# Antibody variants against an AprI/Inh family metalloprotease inhibitor

The target was an AprI/Inh family metalloprotease inhibitor from Pseudomonadota.

Target sequence: MASSLVLPSAGSLAGQWVITDKGVSCRVRLETQEMSSANGYALTLLTPCPEQLLPASSVAWRPAPDGIELLAHDGSSTVFFSREGNHYRSDIWNDTGKILKRKAG

Starting antibody Fv, numbered sequentially along each chain: VH: QVQLQQSGPRLVRPSQTLSLTCAISGDSITASNAIWSWIRQSPSRGLEWLGRTFYNDRFWNDYAVSVKSRITVNPDTSRNQFTLQLNSVTPEDTALYYCARAVHLDGISFFVYWGQGTLVTVSS VL: QSALTQPASVSGSPGQSITISCTGTSSDIGGSNSITWYQQHPDKAPKVLLYYVNRRPSGVSSRFSGSKSGNTASLTISGLQAEDQADYHCSSSFSNSQAVFGGGTKLTVL

In silico complex, binder last:
């Protein structure tokens, strides 16, 4: 759908997001506070997240080309979300998986 | 019109560090739509992506698993260039090395701008 | 050892159609539209021929077409011409923007 590179700044991506999969959801905040051990920014859980929805090791995030990557404390990837219009999806090529979407209001 | 000009030694001894430079003209290394990569080519393995750097509030790096323990890509904004550093080389690192700029479109990257290539031989 | 498998060589006569295959996993090919083909003439850097399975950049002839079925992507060159003699490389990129390549196919025009 999108015809051009989308590489939004960390500041523009920061804020509250909802992760949803198969009717289960939780809220997170993408912070702009750096987490040097992960080479990224801090990720904060705002509600409890089941392990299947978000691995408990997910403590940081970073921007990526057309994507948002969630990271463990050592910088290893835990979930990669690919841009799909105005939201992100963990399995974009099969049109399935977790959805990462801005919290309205 | 983006152009990439490579430089660096063509012969490196085993166990030493391979170091190549890619100078950029026609755009800034901090361009928000640019992804700067190193790719190598050998007869036995064909083309092989090694790693990249790109700017989004700071430089971010990603490296291929096969070389992740030995590779560093260093951007240099003052000289508008980026370097490849590959440590502990062996003869299997003998290849034609390219720097390249990817275009990222519709959720995928593909390489449109390439340097001229540098053939690096690893031999005693 | 390349992550994607291509035939080492293919050949054809002028005017014929030929197809070059690129086989990988379901994550690399079958479940991905992130597939790019490059043409490389001797002593030149690769040039993008197709991206997103079958999309042609401006300036690329409609004689080049792409498809995929299962875990195999295919490049088809119709109306083969002498200048098509080159190496052809397939590539897939993961959602995290890493690229993997095939081993390359040398096309000979007889």
């Amino acid at each position: 759908m999108a015809s051009s590179l989308v590489l939004p700044s960390a500041g523009s991506l920061a804020g509250q997001w909802v992760i949803t999969d198969k009717g289960v959801s939780c809220r997170v905040r993408l912070e702009t506070q750096e987490m040097s051990s992960a080479n990224g920014y801090a990720l904060t859980l705002l509600t409890p997240c089941p392990e299947q929805l978000l691995p408990a090791s997910s403590v940081a995030w970073r921007p990526a080309p057309d994507g948002i990557e969630l990271l463990a404390h050592d910088g290893s990837s835990t979930v990669f979300f690919s841009r799909e219009g105005n939201h992100y999806r963990s399995d974009i090529w099969n049109d399935t998986g977790k959805i990462l979407k801005r919290k309205a209001g | 019109q983006v152009q990439l000009q490579q430089s660096g030694p063509r012969l490196v001894r085993p166990s030493q560090t391979l170091s190549l430079t890619c100078a950029i003209s026609g755009d800034s290394i901090t361009a928000s739509n640019a992804i700067w990569s190193w790719i190598r080519q050998s007869p036995s393995r064909g083309l092989e992506w090694l790693g990249r750097t790109f700017y989004n509030d700071r430089f971010w790096n990603d490296y291929a698993v096969s070389v992740k323990s030995r590779i560093t890509v260093n951007p240099d904004t003052s000289r508008n260039q980026f370097t490849l550093q590959l440590n502990s080389v062996t003869p299997e690192d003998t290849a034609l090395y390219y720097c390249a700029r990817a275009v990222h479109l519709d959720g995928i990257s593909f390489f449109v701008y390439w340097g001229q290539g540098t053939l690096v031989t690893v031999s005693s | 050892q390349s992550a994607l498998t291509q035939p080492a060589s293919v050949s054809g006569s002028p005017g014929q159609s030929i197809t070059i295959s690129c086989t990988g996993t379901s994550s690399d090919i079958g479940g991905s539209n992130s597939i790019t083909w490059y043409q490389q003439h001797p002593d030149k850097a690769p040039k993008v021929l197709l991206y997103y399975v079958n999309r042609r950049p401006s300036g690329v002839s409609s004689r080049f077409s792409g498809s995929k079925s299962g875990n195999t992507a295919s490049l088809t060159i119709s109306g083969l011409q002498a200048e098509d003699q080159a190496d052809y490389h397939c590539s897939s990129s993961f959602s995290n923007s890493q690229a993997v390549f095939g081993g390359g196919t040398k096309l000979t025009v007889l």

All structures and binding outcomes below were predicted by modelling, not measured.

## 1. VH D106G

VH D106G, in CDR-H3, was predicted to strengthen binding greatly, and this design became the reference for comparison. Asp106 had hydrogen-bonded to the backbone of target Ser3, whereas Gly106 used its own backbone to bond with target Asp66 and Trp93. Removing the carboxylate probably let the loop approach the acidic Asp66. The whole pose also shifted, bringing VH His104 against target Phe80 and VL Tyr51 against Trp93 while some CDR-H2 contacts were lost, so the benefit may not have been purely local.

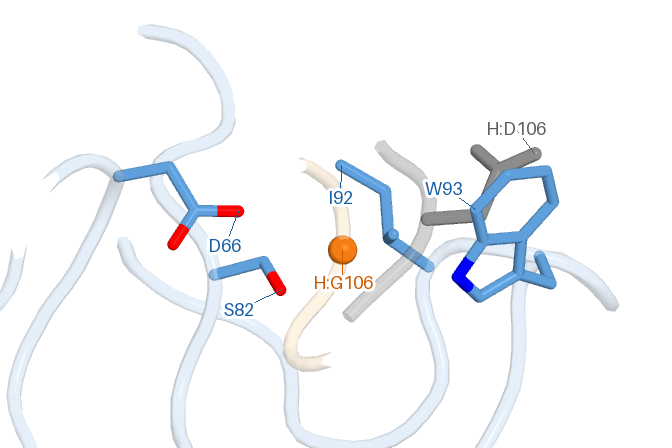
VH D106G near target Asp66 and Trp93, with the old binder overlaid on the new pose (old side chain gray, new orange, target residues blue). Each close-up shows one of several predicted models, with close polar atoms joined by dashes; the text counts only contacts that most of the models share.

## 2. VH R58Y

With VH R58Y, in CDR-H2, the design was predicted to bind worse. Arg58 had only grazed target Asn39 and Tyr41. The tyrosine formed a hydrogen bond to Tyr41, but VH Trp60 lost its packing against target Asn39 and Gly40, which may have outweighed the gain.

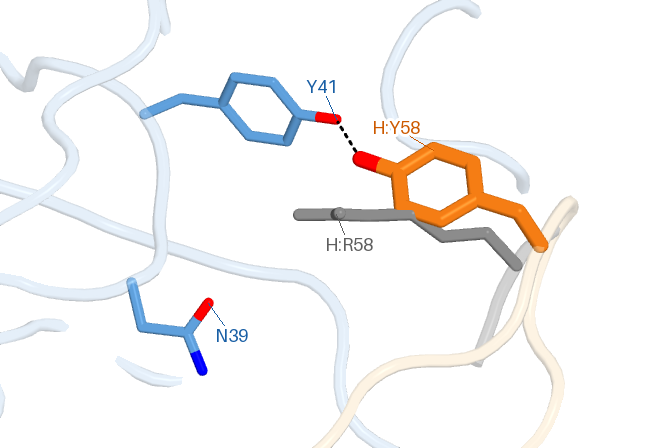
VH R58Y beside target Asn39 and Tyr41.

## 3. VH F54M + VL Y52H

The modelled interface deteriorated with VH F54M + VL Y52H. In CDR-H2, methionine retained the contact with target Pro65 but not that with Ala64. In CDR-L2, histidine still lay against target Trp93 but lacked the tyrosine's hydrogen bond to Asn94. Either loss could have been responsible.

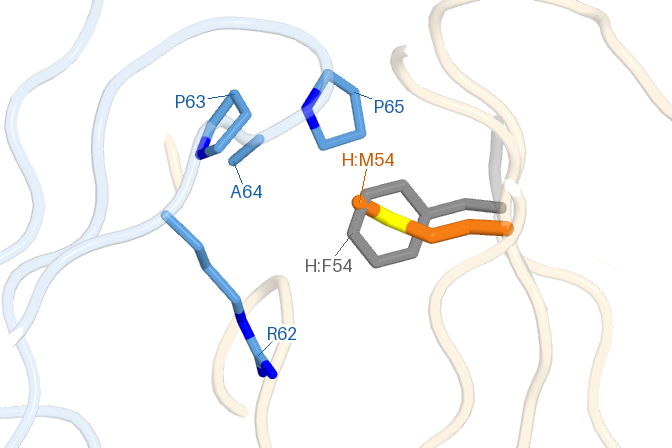
VH F54M beside target Arg62 to Pro65.

## 4. VH L105D

VH L105D, in CDR-H3, was predicted to be deleterious. Leucine had made only faint contact with target Asp66 and Trp93. Aspartate placed a negative charge close to Asp66, making repulsion a likely contributor.

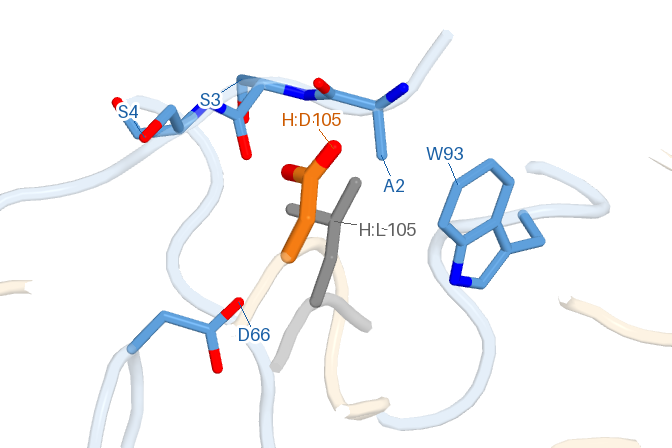
VH L105D among target Ala2, Ser3, Ser4, Asp66 and Trp93.

## 5. VH L105G

VH L105G was also predicted to weaken binding. Glycine kept marginal contact with target Asp66 and Trp93 and brushed Met1, so the contacts did not explain the result. A glycine directly before VH Gly106 and Gly107 may have made the loop too flexible.

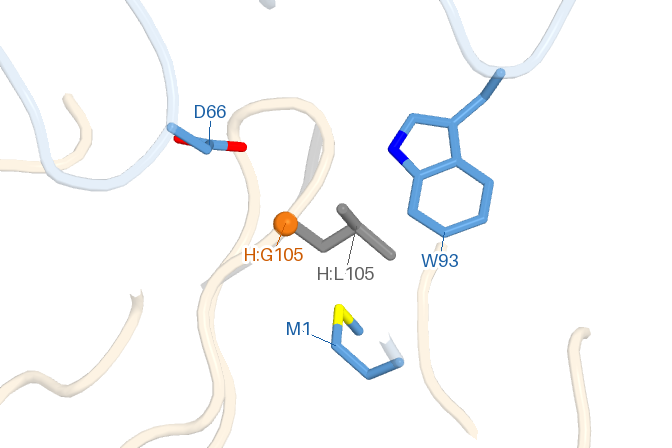
VH L105G near target Met1, Asp66 and Trp93.

## 6. VH F54I

The design carrying VH F54I was predicted to bind worse than the reference. Like methionine, isoleucine reached target Pro65 but lost Ala64, and VH Ile35 also came away from Pro65. New polar contacts, from VH Asp57 to target Ala10 and VH Arg58 to target Glu34, did not compensate. A flat aromatic ring seemed to cover this surface better than an aliphatic chain.

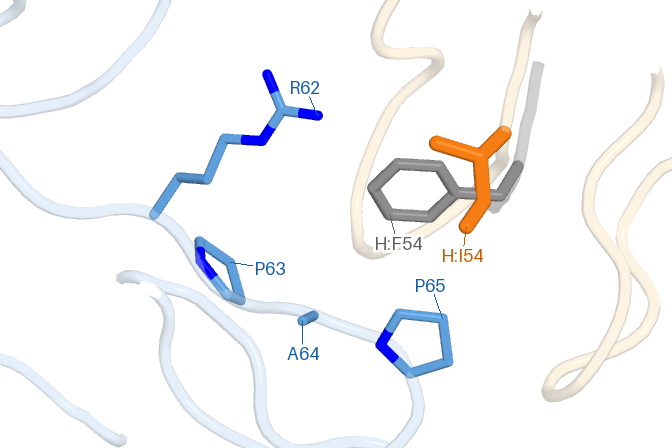
VH F54I beside target Arg62 to Pro65.

## 7. VH W60V

VH W60V, in CDR-H2, was predicted to weaken binding severely. Tryptophan had spread across target Asn39, Gly40, Tyr41, Arg62 and Pro63. The variant could not be placed reliably on the target, so its contacts were unknown, but valine was presumably too small to replace the broad indole ring.

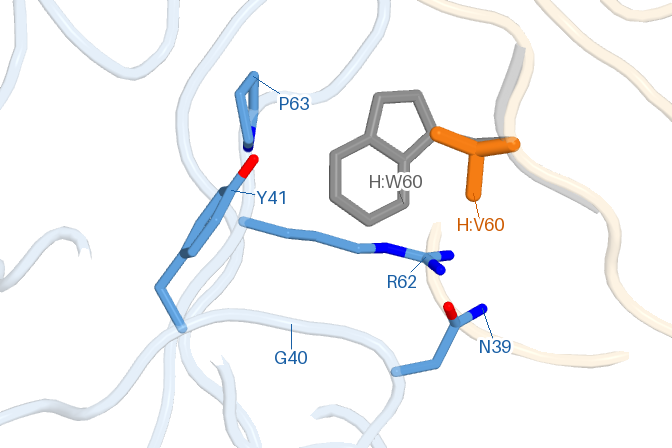
VH W60V overlaid on the earlier pose, with target Asn39, Gly40, Tyr41, Arg62 and Pro63.

## 8. VL F94T

VL F94T, in CDR-L3, was predicted to be neutral and was not carried forward. Neither residue made a lasting contact with the target, which probably explained the tolerance.

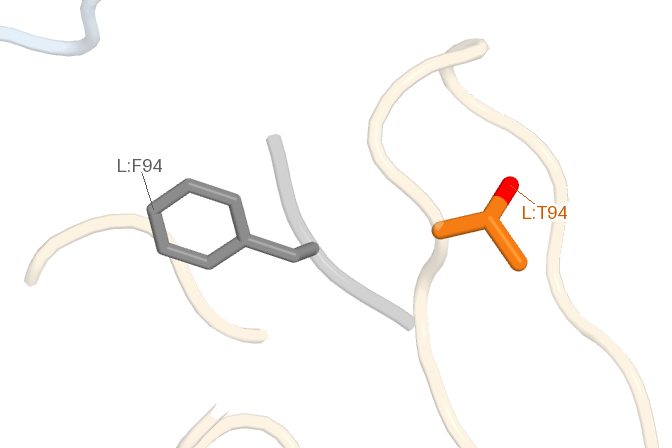
VL F94T, with the old binder overlaid on the new pose and no target residue near enough to draw.

## 9. VH S32F

VH S32F, in CDR-H1, left predicted binding essentially unchanged, and the reference stood. A hydrogen bond to the backbone of target Ser3 gave way to nonpolar packing against Leu7, apparently an even exchange.

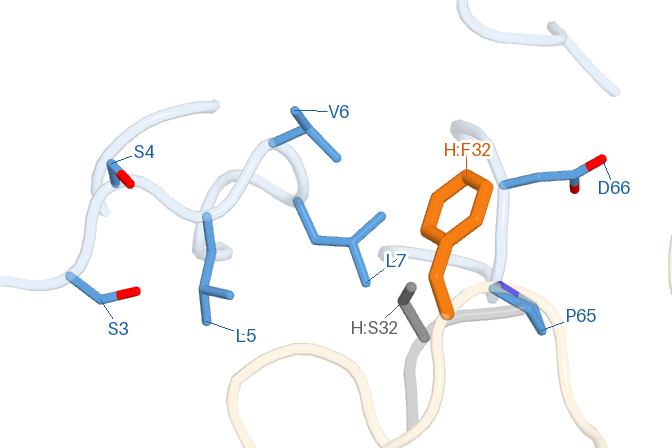
VH S32F near target Ser3 to Leu7, Pro65 and Asp66.

## 10. VH S32T + I35F

Together, VH S32T + I35F were predicted to be deleterious. Thr32 traded the bond to target Ser3 for contact with Leu7, while Phe35, also in CDR-H1, rested on target Pro65 as isoleucine had. The same trade at position 32 had been neutral in design 9, casting suspicion on the bulk of Phe35, although neither mutation was tested alone.

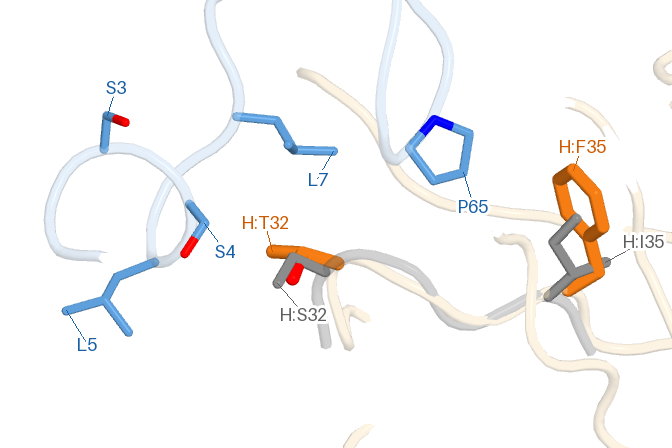
VH S32T + I35F near target Ser3, Leu7 and Pro65.

## 11. VH L105P

With VH L105P, the modelled interface deteriorated. Proline made firmer contact with target Trp93 than leucine had, but neighbouring VH His104 lost its hydrogen bond to target Asp66. The results for proline and glycine together suggested a loop sensitive to both restricted and increased backbone freedom.

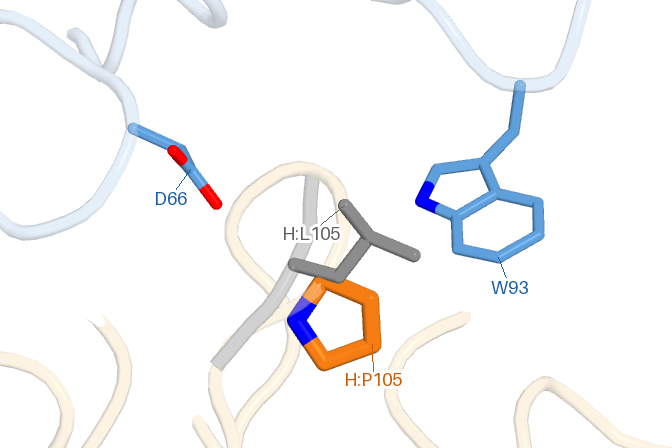
VH L105P beside target Asp66 and Trp93.

## 12. VH N61S + I108V

VH N61S + I108V was predicted to weaken binding. Ser61 in CDR-H2 preserved the backbone hydrogen bond to target Asn39, and Val108 in CDR-H3 still met target Trp93. The contact that disappeared lay elsewhere, between VH His104 and target Phe80, hinting at an indirect effect that could not be assigned to either mutation.

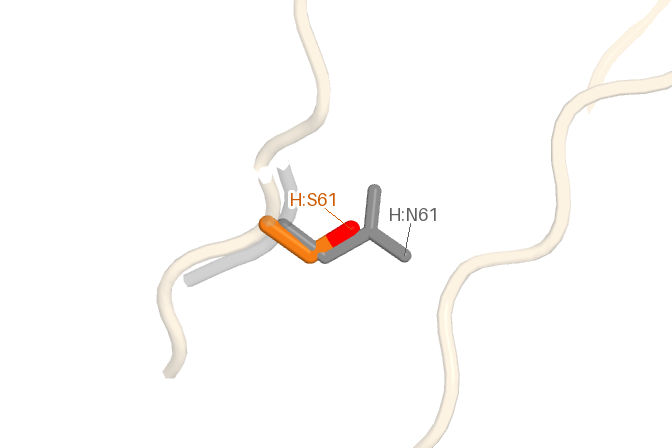
VH N61S, with no target residue near enough to draw.

## 13. VH A34V + F54Y

The design with VH A34V + F54Y was predicted to bind better and became the reference. Tyr54 kept the ring's packing against target Ala64 and Pro65 and added hydrogen bonds to target Arg62 and the backbone of Pro63. Val34 in CDR-H1 just reached Pro65, where alanine had made no stable contact, and VH Arg58 gained a salt bridge to target Glu34. The new hydroxyl offered a plausible explanation, but its effect was not isolated.

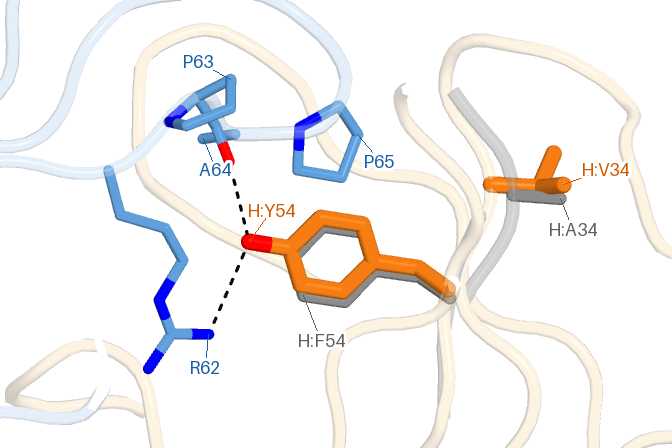
VH A34V + F54Y beside target Arg62 to Pro65.

## 14. VH W60Y + VL N96A

VH W60Y + VL N96A was predicted to be deleterious. Tyr60 hydrogen-bonded to target Tyr41 and still covered Tyr41, Arg62 and Pro63, but the smaller ring no longer spanned Asn39 and Gly40. In CDR-L3, Ala96 lost the hydrogen bonds that asparagine had made with target Glu69 and the backbone of Gly75. The salt bridge from VH Arg58 to target Glu34 also broke. Either mutation, or both, could have caused the decline.

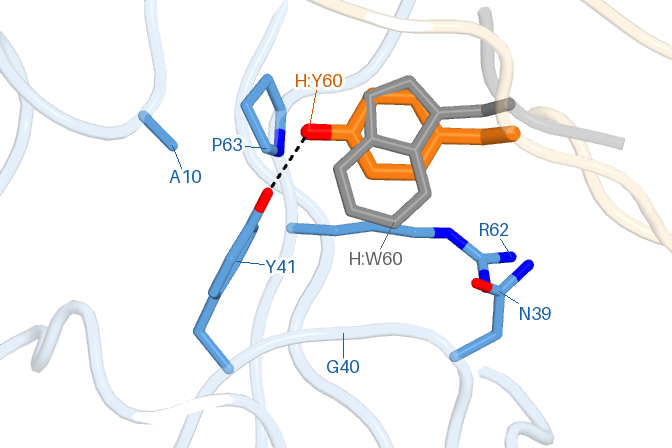
VH W60Y among target Asn39, Gly40, Tyr41, Arg62 and Pro63.

## 15. VH I35A

The modelled interface improved with VH I35A, which was carried into the reference. Alanine gave up most of the contact with target Pro65, but nearby VH Asn33 gained hydrogen bonds to the backbone of target Leu5 and Leu7 and settled against Asp66. The smaller side chain may have let CDR-H1 seat more closely, outweighing the loss of the VH His104 hydrogen bond to target Asp66 and its contact with Phe80.

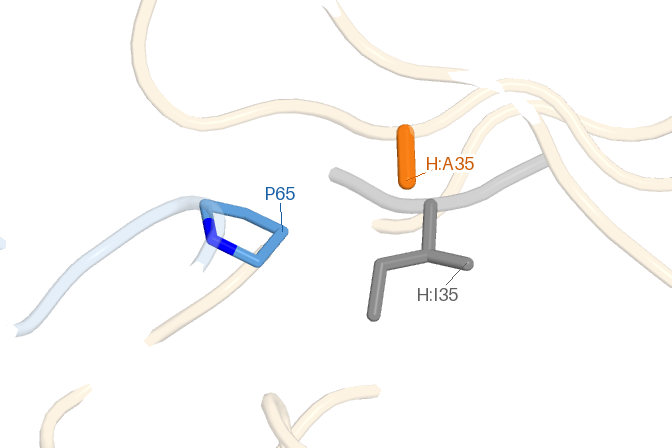
VH I35A beside target Pro65.

## 16. VH V34A + VL N96H

VH V34A + VL N96H was predicted to be neutral, so the reference was retained. Alanine, like valine, only skimmed target Pro65. His96 stayed against target Phe80 but lost the contact with Glu69 and the hydrogen bond to Ser77, and VH Asn33 shed some of its new contacts. The contacts did not reveal why these losses were tolerated.

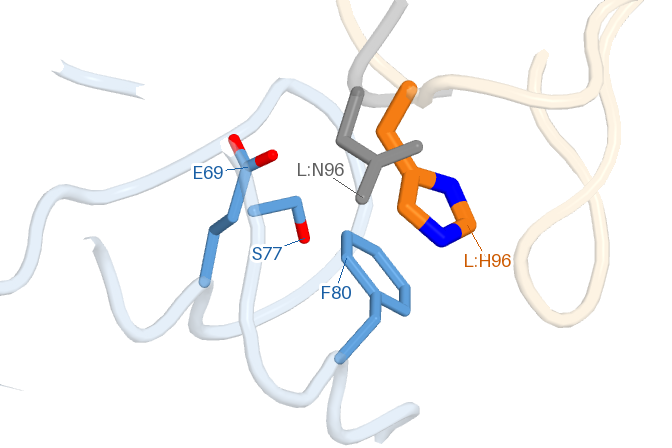
VL N96H near target Glu69, Ser77 and Phe80.

## 17. VH R58H

VH R58H made no appreciable difference to predicted binding and was not adopted. Histidine replaced glancing contacts with target Glu34 and Tyr41 by a hydrogen bond to Tyr41. As with tyrosine in design 2, that bond brought no net advantage.

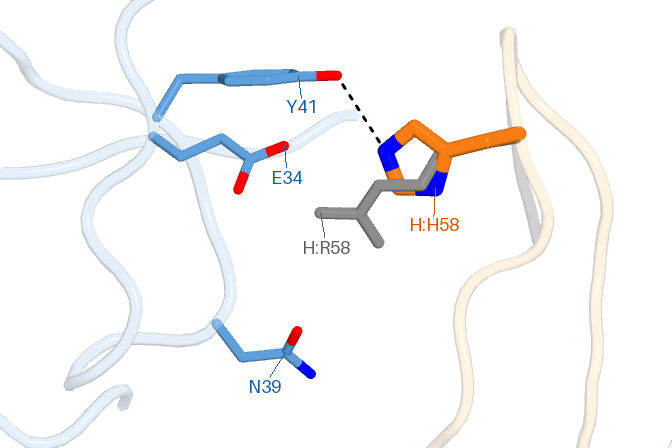
VH R58H near target Glu34, Asn39 and Tyr41.

## The best design and what the target favours

Design 15, carrying VH A34V + I35A + F54Y + D106G, ranked highest and was predicted to bind far better than the starting antibody. Its interface was modelled with confidence.

Final sequence: VH: QVQLQQSGPRLVRPSQTLSLTCAISGDSITASNVAWSWIRQSPSRGLEWLGRTYYNDRFWNDYAVSVKSRITVNPDTSRNQFTLQLNSVTPEDTALYYCARAVHLGGISFFVYWGQGTLVTVSS VL: QSALTQPASVSGSPGQSITISCTGTSSDIGGSNSITWYQQHPDKAPKVLLYYVNRRPSGVSSRFSGSKSGNTASLTISGLQAEDQADYHCSSSFSNSQAVFGGGTKLTVL

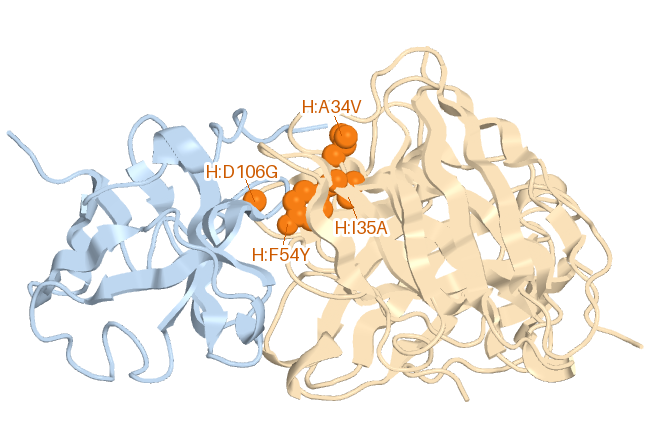
The final complex, with the target pale blue, the binder pale orange and side chains that differ from the start as orange spheres.

In CDR-H2, the predictions favoured aromatic side chains: tryptophan at VH 60 to span target Gly40, Tyr41, Arg62 and Pro63, and a ring at VH 54 to cover target Ala64 and Pro65, with tyrosine adding hydrogen bonds. Nearby, VH Asp62 formed a salt bridge with target Arg62.

Small residues were favoured where loops approached the target. Glycine at VH 106 allowed backbone bonds to target Ser4, Asp66 and Trp93, and alanine at VH 35 appeared to help VH Asn33 bond to the target's N-terminal backbone. Target Trp93 was met by hydrophobic VH Leu105 and Ile108 and aromatic VL Tyr52, while VL Ser95 and Asn96 lay against target Phe80.

The predictions argued against acidic residues near target Asp66, glycine or proline at VH 105, aliphatic residues at VH 54, tyrosine at VH 58 and, above all, a small side chain such as valine in place of VH Trp60.